The starting design is a nanobody that sits against a largely helical patch of its target, the DUF6794 domain-containing protein of Monoglobus pectinilyticus, mainly through CDR3. All structures and outcomes here are computed, with each effect derived by comparing predicted complexes rather than by measurement.

Target sequence: MNLYSEIENIFPTLESLFSEKDLLKFKNTRIIDLYRYHFGLGTWIRNNLIYPKDSVLCDLFIENGIEQPDDMSSFIIKLFHYYVWNKI

Starting nanobody: QVQLVESGGGLVQAGGSLRLSCAASERTSSIFAMGWFRQAPGKEREFVAAIFWSDGSTDYADSVKGRFTISRDNNKNTISLQMNSLKPEDTAVYYCAALSVAATGPRIEEYKHWGQGTQVTVSS

Structure prediction before any mutation:
Amino acid sequence: MNLYSEIENIFPTLESLFSEKDLLKFKNTRIIDLYRYHFGLGTWIRNNLIYPKDSVLCDLFIENGIEQPDDMSSFIIKLFHYYVWNKI
Amino acid sequence: QVQLVESGGGLVQAGGSLRLSCAASERTSSIFAMGWFRQAPGKEREFVAAIFWSDGSTDYADSVKGRFTISRDNNKNTISLQMNSLKPEDTAVYYCAALSVAATGPRIEEYKHWGQGTQVTVSS
């Protein structure tokens, strides 16, 4: 099971958490400013996708050398930003 | 869209109590926090209390600590504000507000969902 394919599978769910206006604001956020989404989206990702018992996604991150939940959510947010940016 | 509906406002004498309620509509999975703000005549809207979905933690303005208690009922997507030992200075329109997961901080500007408000009047 591949880490990147599991992350890609959650993008529609993450997208559904945003209004169109908020998604446009997220899309237009500079990469250097993405850390700000740690407050809301990052917390949602950790509580719903990382911390639950027997999370496959958490196990895949650990297998790939990413062991800290904050780093896991940060990684997902960066990939999600790339996904949103390329949706034209 | 989240829709917020307040209830429970009214007229009460100083030293009395009121309980406000706010019901959130569908899509509560996107709510990160809910809270109460108030606006007295001629003043800016100010923070009163908030409760966070992630851990159930609460925050209060200094002016209401020890007198007001915010709580939630996750099964009904409802928050409440128990207001005890009310003072004339608590007279205001009280607004329910929500932060979504898209928020980047707890500041008032990040609250994008607001109720219509409920009047609380405390007579001396």
């Amino acid at each position: 099971m591949n880490l990147y394919s599991e992350i890609e599978n959650i993008f529609p769910t993450l997208e559904s958490l945003f209004s169109e206006k908020d998604l446009l604001k997220f899309k237009n956020t500079r990469i250097i400013d993405l850390y700000r989404y740690h407050f809301g989206l990052g917390t949602w990702i950790r509580n719903n996708l990382i911390y639950p018992k027997d999370s496959v996604l958490c196990d895949l991150f650990i297998e790939n050398g990413i062991e800290q939940p904050d780093d896991m959510s940060s990684f997902i947010i960066k990939l999600f930003h790339y996904y949103v940016w390329n949706k034209i | 869209q989240v829709q917020l509906v307040e209830s429970g406002g009214g007229l009460v004498q100083a030293g009395g109590s009121l309980r406000l309620s706010c019901a959130a509509s569908e899509r509560t999975s996107s709510i990160f926090a809910m809270g109460w703000f108030r606006q007295a005549p001629g003043k800016e809207r100010e923070f009163v209390a908030a409760i966070f979905w992630s851990d159930g933690s609460t925050d209060y303005a200094d002016s209401v600590k020890g007198r007001f208690t915010i709580s939630r009922d996750n099964n009904k997507n409802t928050i409440s504000l128990q207001m005890n030992s009310l003072k004339p200075e608590d007279t205001a329109v009280y607004y329910c507000a929500a932060l979504s997961v898209a928020a980047t901080g707890p500041r008032i500007e990040e609250y994008k969902h607001w109720g219509q408000g409920t009047q609380v009047t405390v007579s001396s």

Numbering is sequential along each chain and follows no antibody scheme. The binder's Leu99, Ala103 and Pro106 in CDR3 gather around target Phe39, as does Phe32 from CDR1. Binder Val101 lies against target Leu17 and Trp44, Ala102 against target Phe18 and Asp22, and Thr104 against target Arg36 and Tyr37. Main-chain hydrogen bonds join binder Val101 to target Leu41 and binder Ala103 to target Gly40. This design is the current lead until a mutant outranks it, and every mutant is built on the lead of the moment.

L99N replaces a CDR3 leucine that rests on target Phe39. Set against the current lead, this mutant is predicted to be a far weaker binder. It has no reliable placement on the target, so its contacts cannot be read. A polar amide is probably a poor substitute for a hydrocarbon side chain beside a phenyl ring.

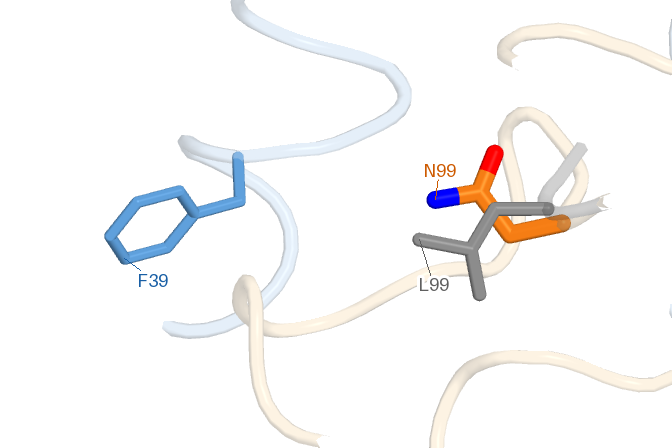
L99N beside target Phe39, with the old side chain in gray, the new one in orange and target residues in blue. Only one of the repeated predictions is pictured each time, with dashes for its possible hydrogen bonds; the description keeps to bonds found in a majority of the models.

F32L changes the CDR1 ring that covers target Phe39, Gly40 and Thr43, and G105L changes a CDR3 glycine that only grazes Phe39. The likely computed effect is that binding gets much weaker. The complex is too uncertain to interpret. Loss of the flat ring or added bulk in the loop could each be responsible.

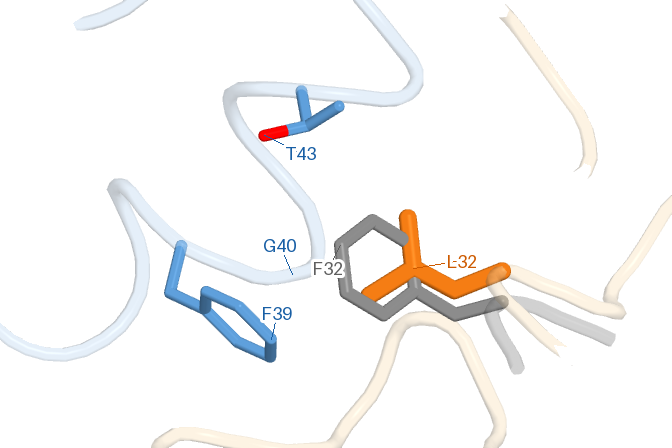
F32L with target Phe39, Gly40 and Thr43.

P106I exchanges the CDR3 proline that leans on target Phe39. The mutation seems to diminish predicted affinity sharply, and no dependable binding mode emerges. Since isoleucine is also nonpolar, hydrophobicity alone appears insufficient here. Proline may contribute its compact shape or its restraint on the backbone.

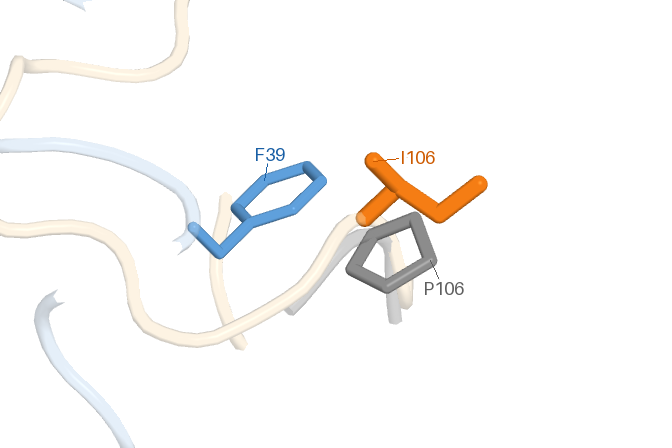
P106I next to target Phe39.

F32D, S54Y, A103N and T104Y come together. Binder Phe32 and Ala103 flank target Phe39 and Gly40, Ser54 in CDR2 brushes target Thr43 and Asn47, and Thr104 meets target Arg36 and Tyr37. In silico, the set should greatly lower affinity. The mutant's position is unresolved. A charge replacing a ring and larger side chains at close contacts are all plausible liabilities, but they cannot be separated.

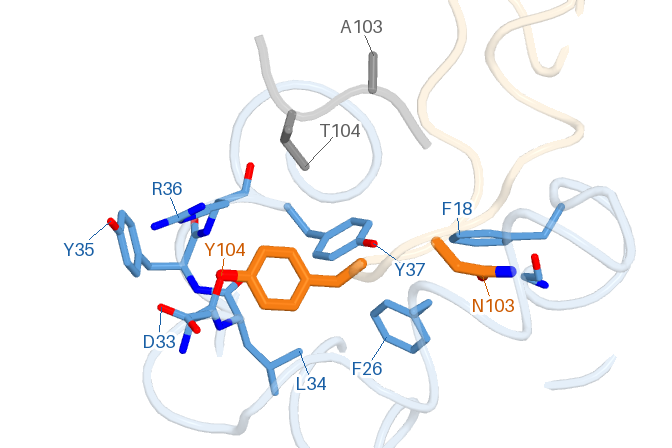
T104Y and A103N overlaid on the earlier design's pose, with target residues including Phe18, Arg36 and Tyr37.

A102T alters the CDR3 alanine lying against target Phe18 and Asp22, while K112Q alters a lysine in the same loop with no lasting target contact. This mutant is expected to bind more tightly, and it becomes the current lead. Thr102 keeps the Phe18 contact, and both Thr102 and Gln112 hydrogen-bond to target Asp22. Binder Ala103 loses its Phe39 contact and its hydrogen bond to Gly40. Supplying the carboxylate with donors plausibly outweighs that loss, although neither mutation can be credited alone.

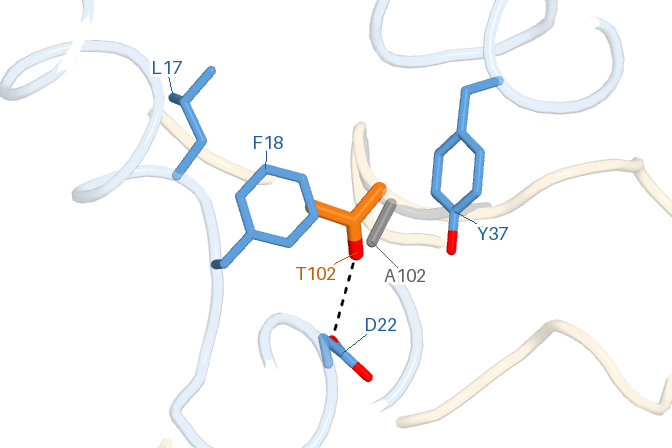
A102T with target Leu17, Phe18, Asp22 and Tyr37.

S29T affects a CDR1 serine at the fringe of target Leu17 and Trp44, and G105K affects the glycine near target Phe39. If both are introduced, the predicted verdict for binding is severe impairment. No trustworthy arrangement is found. The loop may lack room for lysine or need glycine's conformational freedom, though the threonine could also contribute.

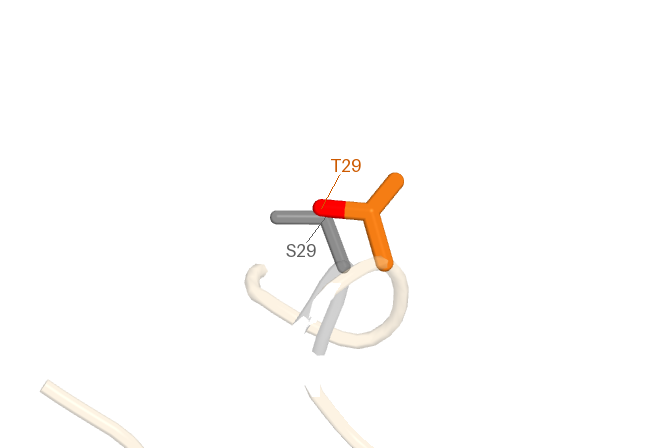
S29T, with no target residue near enough to be drawn.

S29D and G105L vary the same two lightly contacting binder positions. Relative to the current lead, the mutant is modelled as a much weaker binder, again without a well-defined pose. Replacement of Gly105 recurs across these losses, which suggests a need for glycine but does not isolate it.

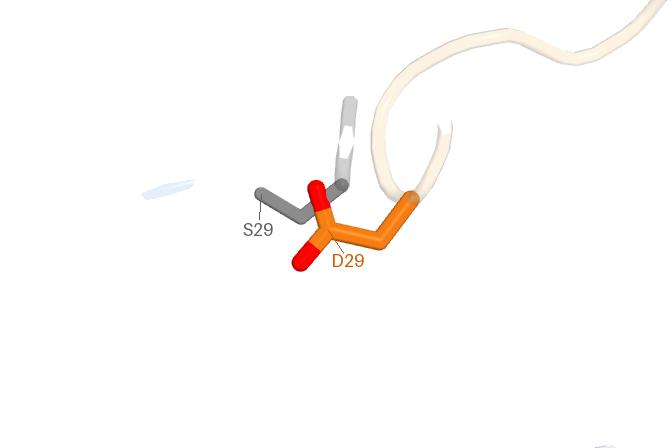
S29D, shown without target residues because none lies close enough.

F32I alone replaces the ring over target Phe39, Gly40 and Thr43. The likely effect is that modelled binding gets weaker. Ile32 keeps Phe39 and Gly40 but no longer reaches Thr43. Contacts gained by binder Phe52, Val101 and Thr102, with target Phe39, Leu41 and Asp22 respectively, do not compensate. A branched side chain probably covers this stretch of helix less well than a flat ring, which can lie over the surface that Gly40 leaves open.

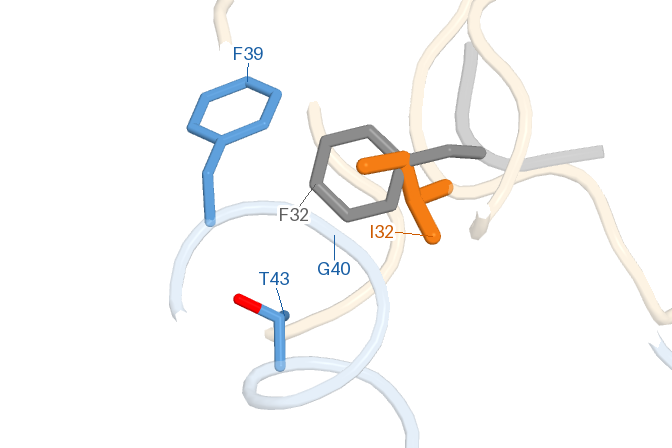
F32I against target Phe39, Gly40 and Thr43.

The next mutant combines S29A, T102H, G105L and P106S. Binder Ser29 skims target Leu17 and Trp44, Thr102 touches target Phe18 and hydrogen-bonds to Asp22, and Gly105 and Pro106 border target Phe39. The combination seems to diminish computed affinity greatly, leaving the docking uncertain. Removing the proline, already costly in P106I, may be enough, and histidine may also be too large for position 102.

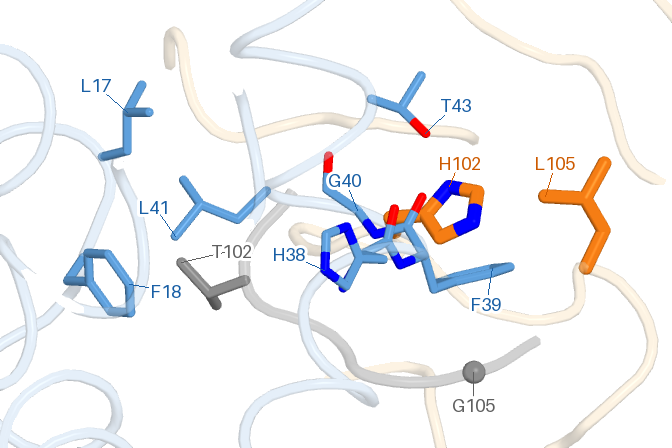
T102H and G105L superposed on the earlier design's pose, with target residues including Leu17, Phe18, Phe39 and Gly40.

T104A and P106G shorten the CDR3 residues that meet target Arg36 and Tyr37, and target Phe39, respectively. In silico, the pair should lower affinity considerably. There is no credible complex to inspect. Both mutations remove contact surface, and glycine in place of proline probably loosens the loop too.

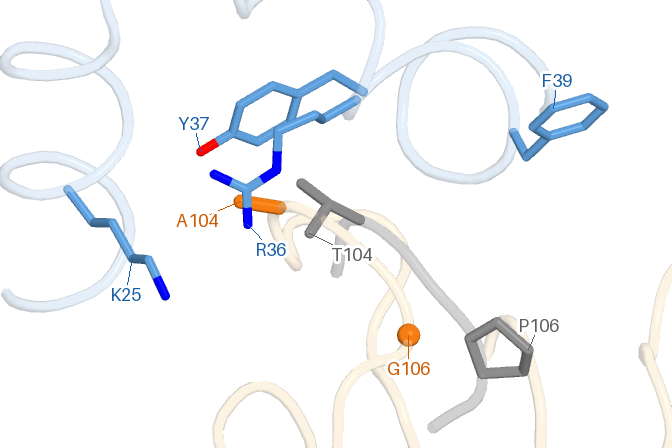
T104A and P106G with target Lys25, Arg36, Tyr37 and Phe39.

F32H puts an imidazole in place of the phenyl ring on target Phe39, Gly40 and Thr43. The mutant is predicted to bind more tightly than the current lead and takes its place. His32 retains these contacts and adds a hydrogen bond to the backbone of target Phe39, while binder Phe52 also comes against Phe39. Histidine apparently preserves the flat shape that isoleucine lacks and adds a polar group where the target's main chain can use it.

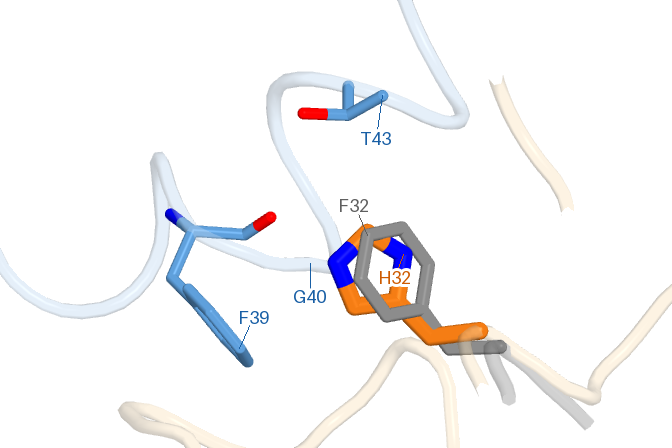
F32H alongside target Phe39, Gly40 and Thr43.

T104S removes a methyl group from the threonine against target Arg36 and Tyr37. With this mutation, the computed verdict for binding is major impairment. The mutant cannot be placed with confidence, so contacts do not explain so large an effect. As the hydroxyl remains, the methyl presumably matters, by filling space or steadying the loop.

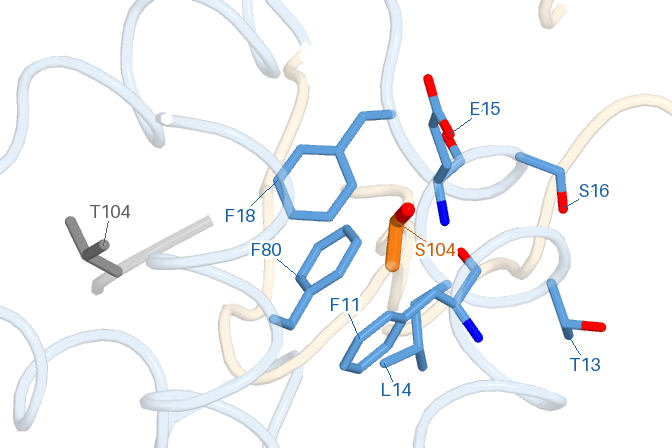
T104S laid over the earlier design's pose, with target residues including Leu14, Glu15 and Phe18.

V101I enlarges the valine that contacts target Leu17 and Trp44 and pairs its backbone with Leu41, and G105I enlarges the glycine beside target Phe39. Compared with the current lead, this mutant is predicted to be a far weaker binder, and its orientation is unsettled. The valine's site may be snug, but the accompanying loss of Gly105 prevents a conclusion.

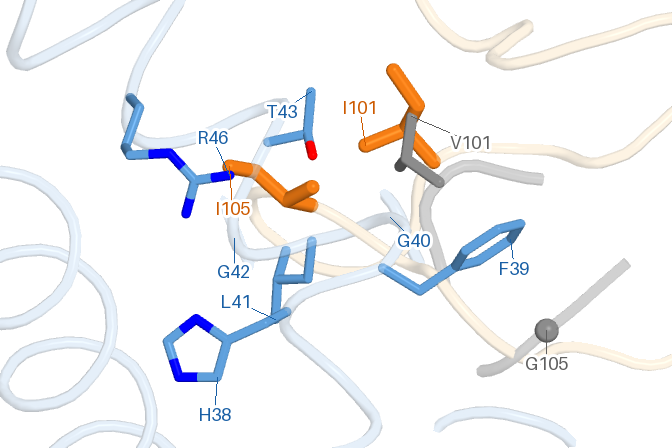
V101I and G105I mapped onto the earlier design's pose, with target residues including Phe39, Gly40, Leu41 and Thr43.

S100R, T102A, T104I and P106L all fall in CDR3. In the current lead, Ser100 scarcely meets target Leu17, Thr102 rests on target Leu17 and Phe18, Thr104 on target Arg36 and Tyr37, and Pro106 on target Phe39. The likely effect is that predicted binding gets much weaker. No firm pose results. Positions 104 and 106 have each proved sensitive alone, so the loss says little about the other mutations.

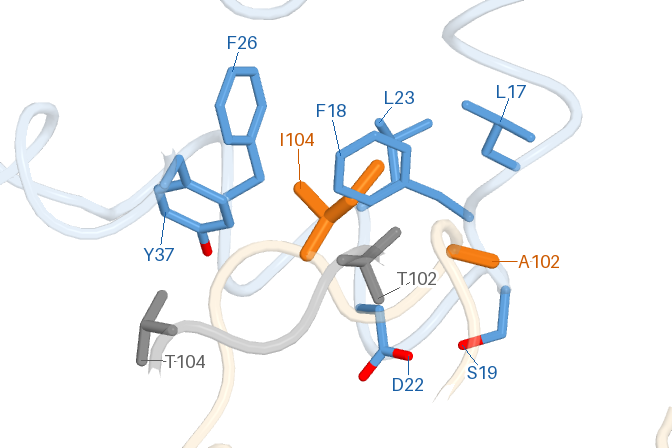
T102A and T104I set onto the earlier design's pose, with target residues including Leu17, Phe18, Asp22 and Tyr37.

H32L, S100D, T102A and P106T change the histidine hydrogen-bonded to target Phe39, the serine and threonine near target Leu17, and the proline on Phe39. Together they seem to diminish modelled affinity steeply. Leu32 keeps only Gly40, binder Phe52 leaves Phe39, and Asp100 brings a negative charge close to target Asp22. Ala102 touches target Phe18 and Asp22, Thr106 still meets Phe39, and binder Ser30 and Val101 gain contacts around target Leu17, Phe18 and Leu41. Charge repulsion and loss of the ring at 32 probably outweigh these, in unknown proportions.

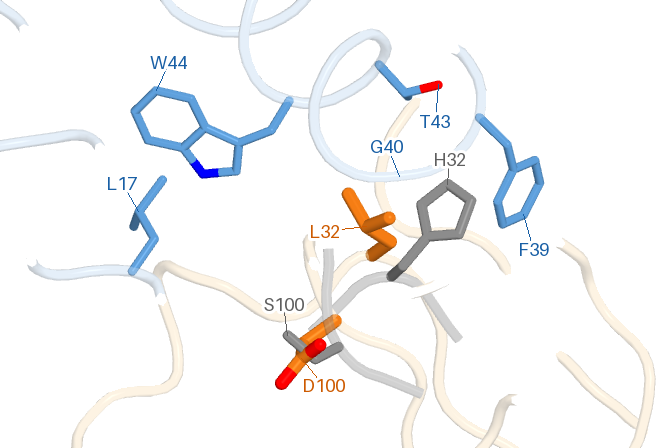
H32L and S100D with target Leu17, Phe39, Gly40, Thr43 and Trp44.

S29N, F52Y, S100R and R107G span all three CDRs. In the current lead, the backbone of Ser29 hydrogen-bonds to target Trp44, Phe52 touches target Phe39, Ser100 grazes target Leu17, and Arg107 has no persistent partner. In silico, the set should raise affinity, and it is carried forward. Asn29 and Tyr52 preserve their predecessors' contacts, and Gly107 stays out of the interface. Arg100 forms a salt bridge with target Asp22 and a hydrogen bond to the Leu17 backbone, while binder Thr102 gains contact with Asp22. Charge complementarity is an attractive explanation, but S100R is not isolated, and it did not rescue the earlier mutant that also changed Thr102, Thr104 and Pro106.

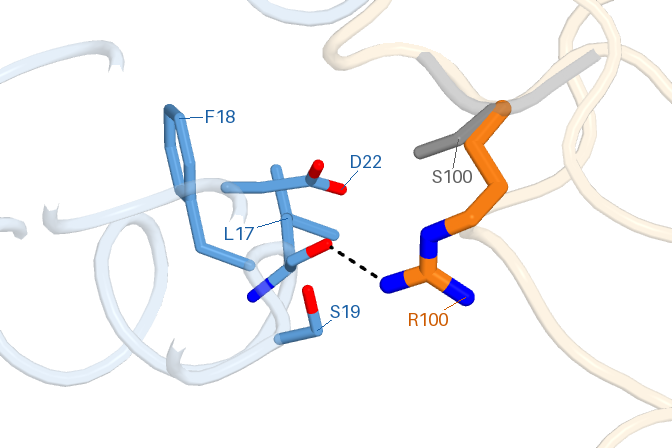
S100R with target Leu17, Phe18, Ser19 and Asp22.

This mutant is the best design overall, with a confidently modelled interface and far stronger predicted binding than the start. It carries S29N, F32H, F52Y, S100R, A102T, R107G and K112Q.

Final nanobody: QVQLVESGGGLVQAGGSLRLSCAASERTNSIHAMGWFRQAPGKEREFVAAIYWSDGSTDYADSVKGRFTISRDNNKNTISLQMNSLKPEDTAVYYCAALRVTATGPGIEEYQHWGQGTQVTVSS

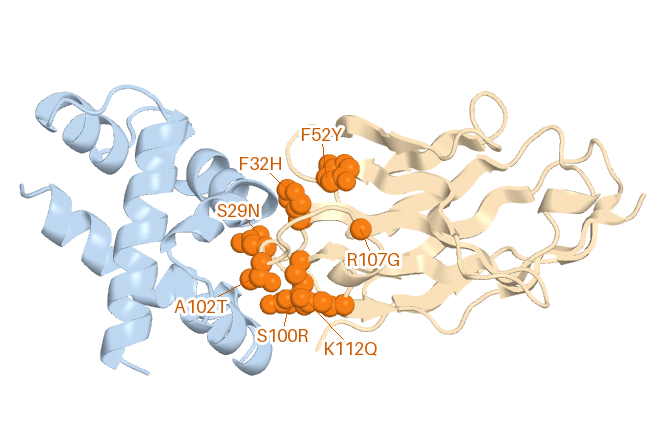
The whole final complex, with the target in pale blue, the binder in pale orange and side chains that differ from the start as orange spheres.

The predictions favor a binder that encloses target Phe39 with nonpolar and ring side chains: Leu99, Ala103, Pro106, an aromatic residue at 52 and a flat ring at 32, preferably histidine for its hydrogen bond to the target backbone. They favor keeping Val101 against target Leu17 and Trp44, and Thr104 against target Arg36 and Tyr37. Around target Asp22 they favor positive charge and hydrogen-bond donors, as supplied by binder Arg100, Thr102 and Gln112, though these were only introduced in combinations.

The clearest things to avoid are a polar amide at binder position 99, an aliphatic residue at 32, and replacement of Thr104 or Pro106, even by a seemingly similar residue. An acid at 100 and a bulky residue in place of Gly105 also look unfavorable, on the less direct evidence of combined mutations.